The starting design was a nanobody against the coenzyme Q-binding protein COQ10 START domain-containing protein of Actinomycetes.

Target sequence, possibly a single domain: MTTRVLKVTVPATAAEVIERLADQTAFPSYAEDILSVSADGDAAGAEDGSGGGDGRQAWVLAFRGGTAGWVQDVRRTGPAGEGPHRIAFEQVSGDFQELKGSWTSTDVPGGGSEVAFEISYRTSVPHLAGAIDSAVGHVLVRSAHQVVSAVAGGPVRVTDGHYYLGDPTEHLRQS

Starting nanobody: QVQLQESGGGLVQAGGSLRLSCAASGNIFSTHSLGWYRQAPGKEREFVAAISWNGITYYADSVKGRFTISRDNAKNTVYLQMNSLKPEDTAVYYCASFFSGYWGQGTQVTVSS

Backbone model:
């Protein structure tokens, strides 16, 4: 089980950030390696006034010139109107052995909020696991940074997860 | 058991076309992304194209507009239609579920000038 974290501070409030993150079908427009996010089967639950973001989604992510695809359940949790606000997700089927994570947003004294992205995953390629896990971790954290930058309402300051924002495989990508 | 079996390779003149097939076990076919990778002599294996279980496609820049990946759910088969072939497309082509570590044995494609 590999865990990756990105923490940032942003000018938007915790509630504003979480509302913007709740529409994950917008993420492909924010992050180049998120190829597709579409509602799958249970999207009607997200439209019934439950606070948005709940439901089942099909994801496709580019990785080293290939793709990872999966279906995940998404659930918004935590107290309405008060922090921390949380969107949790977990794979129900797909390319990972296991994948789960969350977005959390908490108001900061003096204005703005701290946003945390956490993801845990396991692949089934034991002898390549280190190289694959590293490449997947960089794509996931870079994509999370691009997403949060799109919804931040201004400058983003990274406070944790800098290690994964460098791309050690960038010279291998064809563009 | 997971099995990936390629077919359709061969010798073709530059500018010609080939279609590769990858037969996959039903459980991996319905739940995983499948793709094509190629390796020329003396070169590293490189990505060609991928298709997710729900039909989302992704291509290497070197093959965009010339190659098309597709799937036939009734036959549990992924296809790579290769048009406008060039000598630099000469390689062994592998069908794979890269994230899961499943690879076919490969099929040779040779493009002569």
């Amino acid at each position: 089980m590999t865990t990756r974290v990105l923490k940032v501070t942003v000018p938007a409030t915790a509630a504003e950030v979480i509302e913007r993150l709740a529409d994950q079908t917008a993420f492909p427009s924010y992050a180049e390696d998120i190829l597709s996010v579409s509602a799958d089967g249970d999207a009607a639950g997200a439209e019934d006034g439950s606070g948005g973001g709940d439901g089942r989604q099909a994801w496709v992510l580019a990785f080293r010139g290939g793709t990872a695809g999966w279906v995940q359940d998404v659930r918004r949790t935590g107290p309405a109107g008060e922090g921390p606000h949380r969107i949790a997700f977990e794979q129900v089927s797909g390319d990972f052995q296991e994948l789960k994570g969350s977005w959390t947003s908490t108001d900061v004294p003096g204005g703005g909020s701290e946003v945390a992205f956490e993801i845990s995953y396991r692949t089934s390629v034991p002898h390549l696991a280190g190289a694959i896990d590293s490449a997947v971790g960089h794509v996931l954290v870079r994509s999370a940074h691009q997403v949060v930058s799109a919804v931040a309402g201004g400058p983003v300051r990274v406070t944790d997860g800098h290690y994964y924002l460098g791309d050690p495989t960038e010279h291998l990508r064809q563009s | 058991q997971v099995q990936l079996q390629e077919s359709g390779g061969g010798l073709v003149q530059a500018g010609g076309s080939l279609r590769l097939s990858c037969a996959a076990s039903g459980n991996i076919f319905s739940t995983h992304s499948l793709g094509w990778y190629r390796q020329a002599p003396g070169k590293e294996r490189e990505f060609v194209a991928a298709i997710s279980w729900n039909g989302i496609t992704y291509y290497a820049d070197s093959v965009k507009g010339r190659f098309t990946i597709s799937r036939d759910n009734a036959k549990n088969t992924v296809y790579l239609q290769m048009n406008s072939l060039k000598p630099e497309d000469t390689a062994v082509y592998y069908c794979a579920s890269f994230f899961s570590g499943y690879w076919g044995q490969g099929t040779q494609v040779t493009v002569s000038s």

Residues are numbered sequentially along each chain, not by an antibody scheme. All structures, and every verdict on whether a change helped or hurt binding, came from computation rather than experiment.

The nanobody lay across several target strands and neighbouring loops. In CDR1, H32 rested on target D95, while S33 hydrogen-bonded to that aspartate and the target G69 backbone. CDR2 residues A50, W53, I56 and Y58 covered the strands, and framework F47 met target G65 and G66. In CDR3, F98 and F99 both contacted target F63 and I132.

## Design 1: F99D

With F99D in CDR3, the nanobody was predicted to bind far worse. The phenylalanine had nestled among target F63, T67, A68, D95, T123, I132 and V136; the variant could not be placed reliably. A carboxylate was probably costly in this largely nonpolar site, especially beside target D95. The start remained the working design.

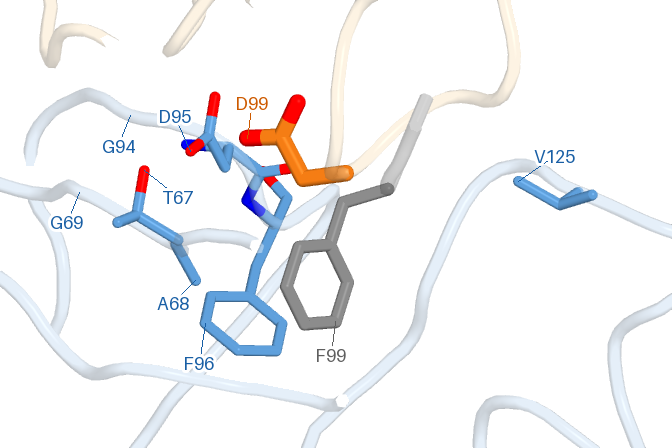
F99D overlaid on the earlier pose near target A68, D95 and F96, with the old side chain gray, the new one orange and target residues blue. Dashes in these pictures mark polar contacts in a single prediction; a bond that most other predictions lack is treated as absent in the text.

## Design 2: A50F

A50F in CDR2 sharply lowered predicted affinity and was dropped. Alanine had sat against target T67, and with phenylalanine no dependable binding mode emerged. There was probably too little room for a ring.

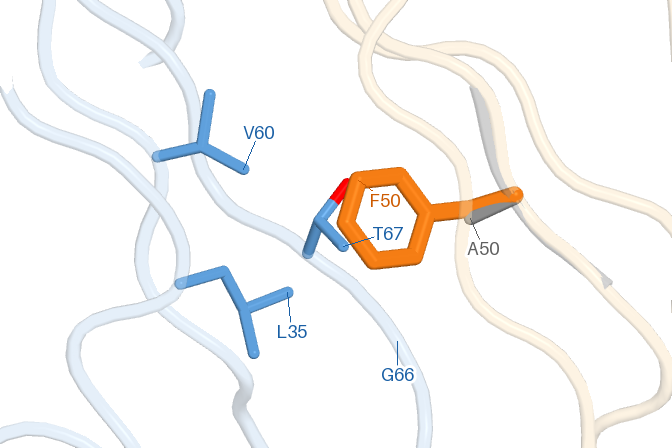
A50F overlaid on the earlier pose, with target L35, V60, G66 and T67.

## Design 3: Y58N, F98G and F99L

Combining Y58N in CDR2 with F98G and F99L in CDR3 gave higher predicted affinity. Y58 had lain against target L35, A62, G66 and T67. Asparagine kept the L35 contact and hydrogen-bonded to T67 and the G66 backbone, polar partners that suit an amide.

Glycine at 98 gave up target F63 and I132 and only grazed V125. L99 retained target F63, A68, D95 and T123, lost T67, I132 and V136, and gained F96 and a backbone-to-backbone hydrogen bond with S124. Binder S100 also acquired a hydrogen bond to the target D95 backbone. This comparison could not credit any single change, and all three entered the working design.

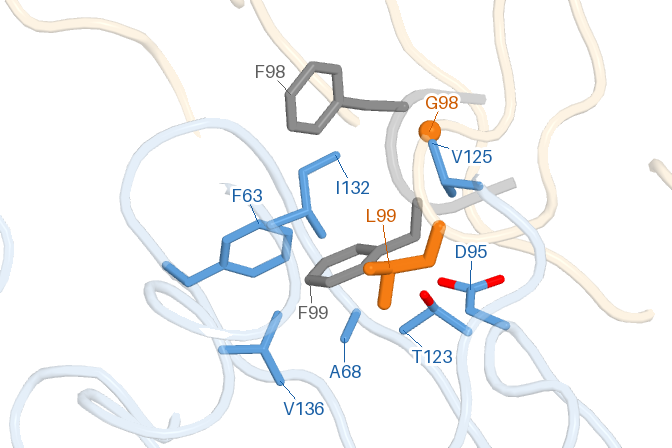
F99L and F98G among target F63, A68, D95, T123, V125 and I132.

## Design 4: N54V

The CDR2 change N54V was predicted to bind much worse, so asparagine stayed. It had only brushed target S38, A58 and V60, yet the valine variant had no convincing placement. The contacts did not explain this. Asparagine can adopt turn conformations that valine disfavors, so loop shape may have mattered.

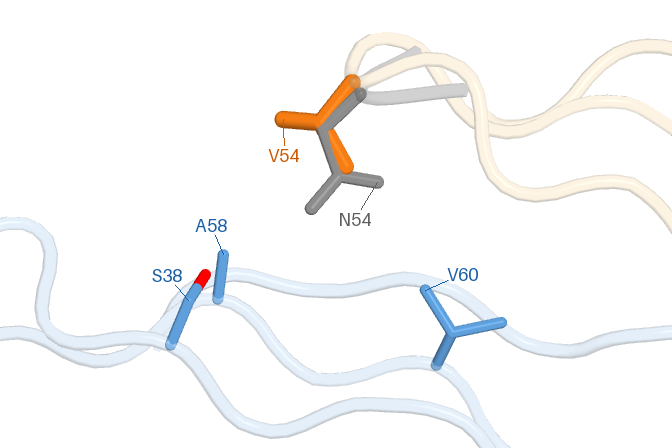
N54V beside target S38, A58 and V60.

## Design 5: H32Q

Predicted affinity fell steeply with H32Q in CDR1, and the change was discarded. In the working design, histidine leaned on target G94 and hydrogen-bonded to its backbone. With glutamine, the nanobody's position became uncertain. Although glutamine can form hydrogen bonds, its flexible chain may have been a poor substitute for the flat ring.

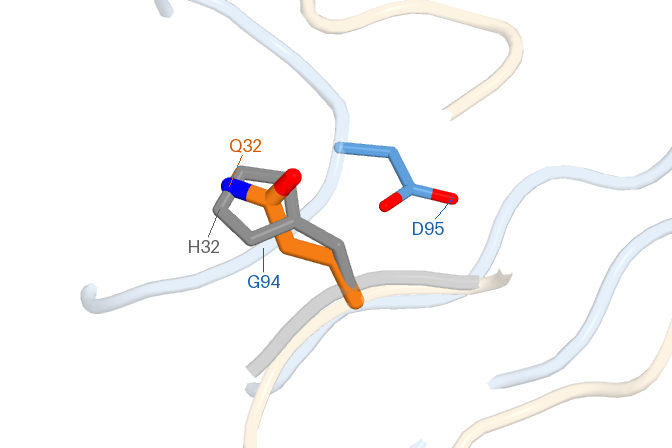
H32Q next to target G94 and D95.

## Design 6: G101A

The design carrying G101A in CDR3 was predicted to bind better and became the working design. Glycine had lightly touched target S124 and V125, and alanine made similarly faint contact with Q97 and S124. The hydrogen bonds from binder L99 to target S124 and from binder S100 to target D95 disappeared. Contacts therefore did not account for the gain; alanine may instead have restricted the loop's flexibility.

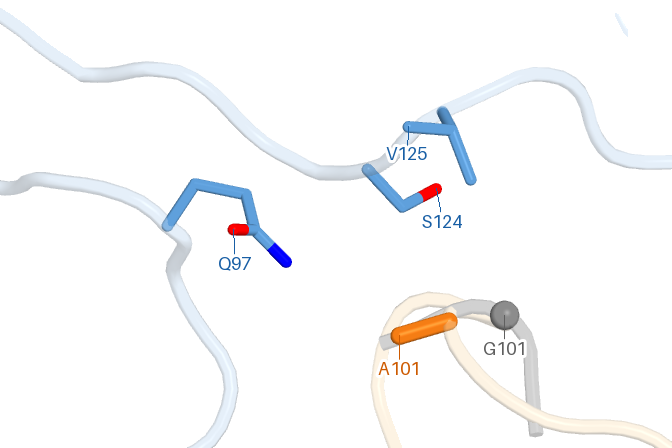
G101A near target Q97, S124 and V125.

## Design 7: H32L

H32L in CDR1 gave far lower predicted affinity and was not kept. Histidine by now only skimmed target G94 and D95. With leucine, the nanobody adopted a different pose, in which residue 32 grazed target S124. Since neither an amide nor an aliphatic group had replaced it successfully, histidine's combination of ring shape and polarity may have been important.

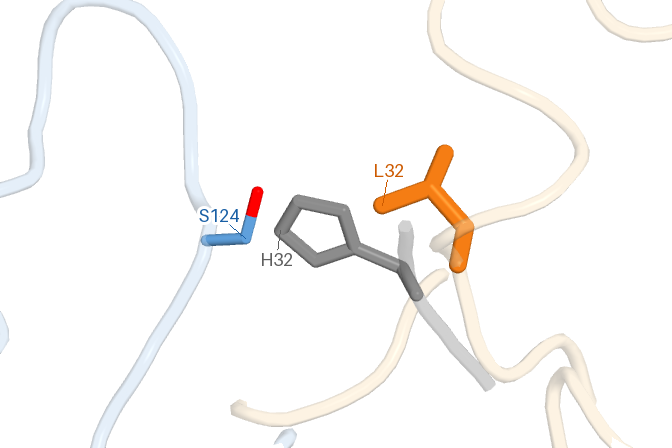
H32L near target S124, with the old binder overlaid on the new pose.

## Design 8: G98F

Restoring the CDR3 phenylalanine through G98F made predicted binding much worse. Glycine had scarcely reached target T67 and D95, whereas the ring pressed against F63, G65 and I132. The hydrogen bonds lost in design 6 returned, and binder A101 settled against target V125.

These added contacts did not explain the loss, although the ring might have forced a less favorable loop arrangement. Tested alone in this background, glycine was clearly preferred, and it was retained.

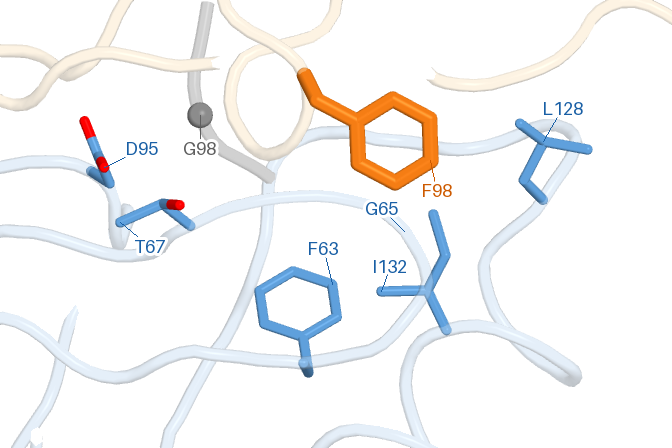
G98F with target F63, G65, T67, D95 and I132.

## Design 9: L99R

L99R in CDR3 was predicted to bind far worse and was rejected. Leucine had fitted among target F63, A68, D95, F96 and T123, but arginine yielded no reliable complex. Despite the nearby aspartate, the site apparently could not accommodate a long, positively charged side chain.

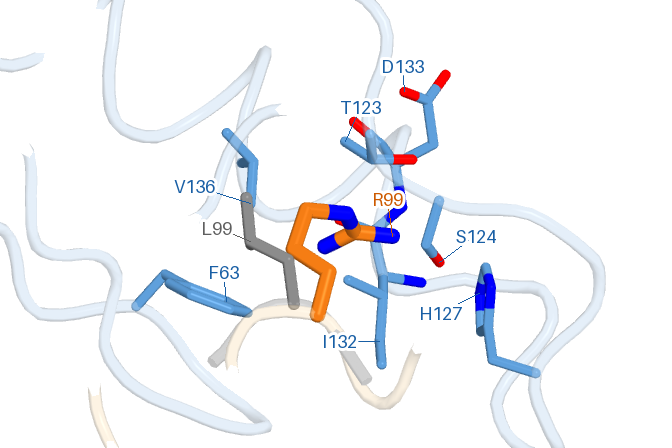
L99R overlaid on the earlier pose, near target F63, T123, H127, I132 and D133.

## Design 10: S52D, N58D and S100T

Together, S52D and N58D in CDR2 and S100T in CDR3 greatly reduced predicted affinity, and none was carried forward. S52 had rested on target V60, N58 had contacted target L35 and hydrogen-bonded to T67, and S100 had brushed target S124 and I132. The variant could not be positioned with confidence. Placing carboxylates against nonpolar residues was a plausible cause, but the three effects could not be separated.

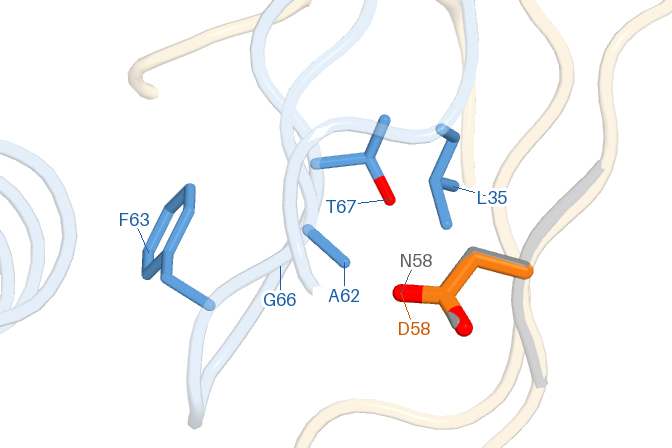
N58D overlaid on the earlier pose, with target L35, A62, G66 and T67.

## Design 11: S33N

Predicted affinity was much lower after S33N in CDR1, leaving the working design unchanged. Serine had hydrogen-bonded to the target G69 backbone and, through both side chain and backbone, to target D95. Asparagine instead lay against target G69 and W70 in a different pose. Its longer side chain probably could not fit the close geometry of the hydroxyl network.

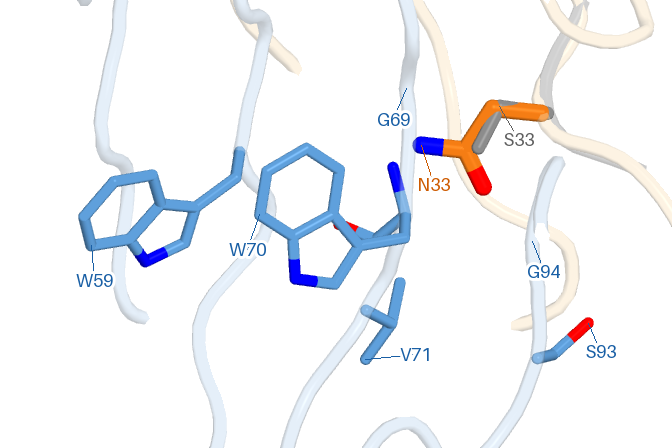
S33N near target G69, W70 and V71, with the old binder overlaid on the new pose.

## Design 12: L99I

The CDR3 variant L99I was predicted to bind far worse and was set aside. Isoleucine preserved contacts with target A68, D95, F96 and T123 but lost F63, while binder I56 lost target L35. Because the two isomers are similarly hydrophobic, the result pointed to shape, with branching next to the backbone apparently unsuitable.

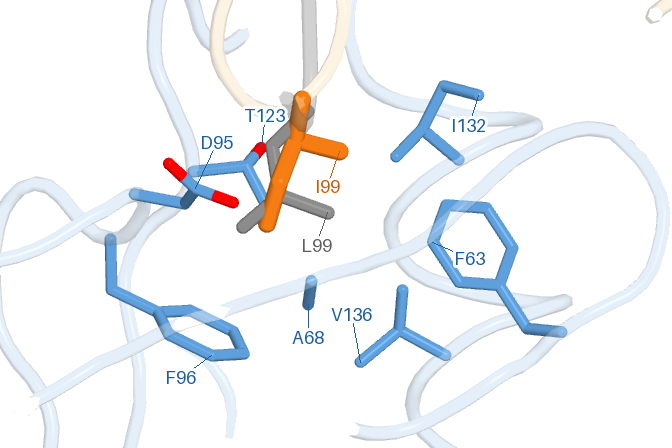
L99I among target F63, A68, D95, F96 and T123.

## Design 13: L99Y

L99Y, at the same position, caused a large drop in predicted affinity, and leucine stayed. Its fit against target F63, A68 and F96 gave way to an uncertain placement. Phenylalanine had occupied this site in the starting design, so ring size alone was an unlikely explanation. Burial of the hydroxyl, or the since-altered loop, may have been responsible.

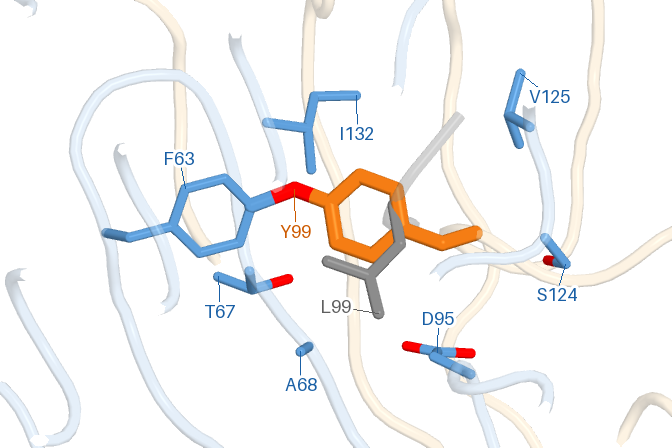
L99Y overlaid on the earlier pose, with target F63, A68, D95 and I132.

## Design 14: L99T

With L99T in CDR3, predicted binding was much worse, and the change was dropped. No trustworthy pose replaced the one in which leucine met target F63 and F96. Threonine is shorter, polar and branched like isoleucine, so it probably filled the site poorly.

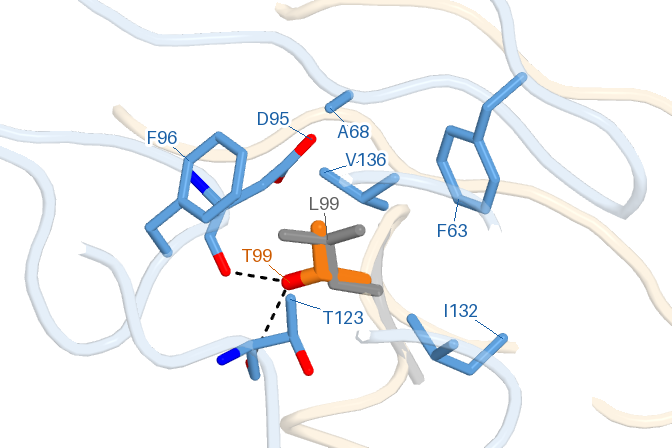
L99T among target F63, A68, D95, F96 and T123.

## Design 15: S33T

S33T in CDR1 raised predicted affinity and joined the working design. Threonine preserved serine's hydrogen bonds to target G69 and D95 and added contact with T67. Binder A50 also regained target T67, while binder I56 lost target L35. The extra methyl group probably improved packing while leaving the hydroxyl in place.

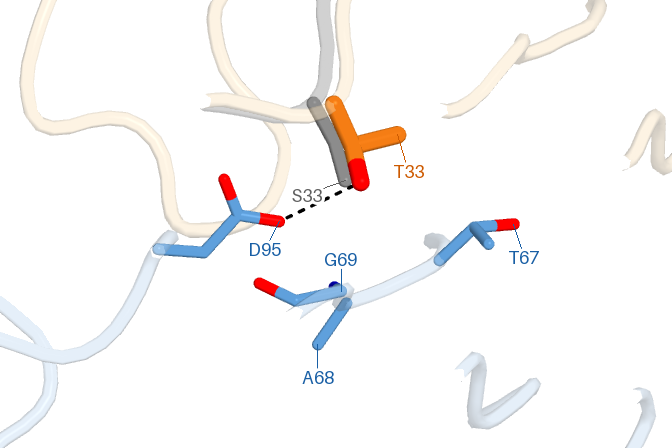
S33T with target T67, A68, G69 and D95.

## The final design

Design 15 was the best overall. It carried S33T, Y58N, F98G, F99L and G101A, had a confidently modelled interface, and was predicted to bind far better than the start.

Final sequence: QVQLQESGGGLVQAGGSLRLSCAASGNIFSTHTLGWYRQAPGKEREFVAAISWNGITNYADSVKGRFTISRDNAKNTVYLQMNSLKPEDTAVYYCASGLSAYWGQGTQVTVSS

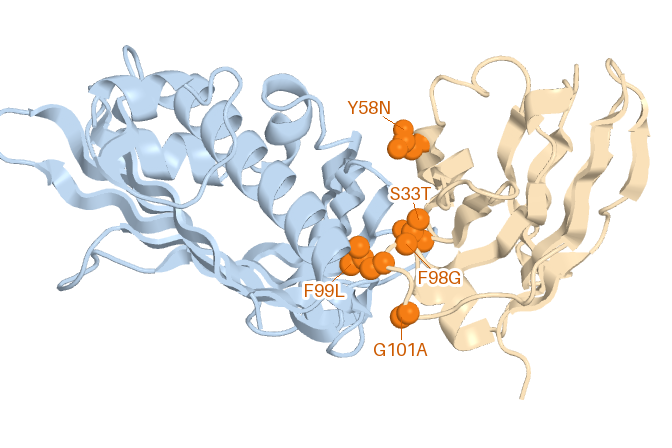
The final complex, with the target pale blue, the binder pale orange and side chains that differ from the start as orange spheres.

## What the target favored

The predictions favored a short hydroxyl side chain at binder position 33, preferably threonine, bridging target G69 and D95. At 99 they favored leucine against target F63, A68 and F96, and disfavored charge, tyrosine and branching next to the backbone. Histidine was preferred at 32, beside target G94 and D95.

Binder F47, W53, I56 and N58 completed the interface, although none was tested alone. The predictions also favored a small residue at 50, asparagine at 54, glycine at 98 and alanine at 101. They argued against bulky rings at 50 and 98 and, less certainly, against acids at 52 and 58. Overall, closely fitting shapes and well-placed polar groups appeared to matter more than simply adding contacts.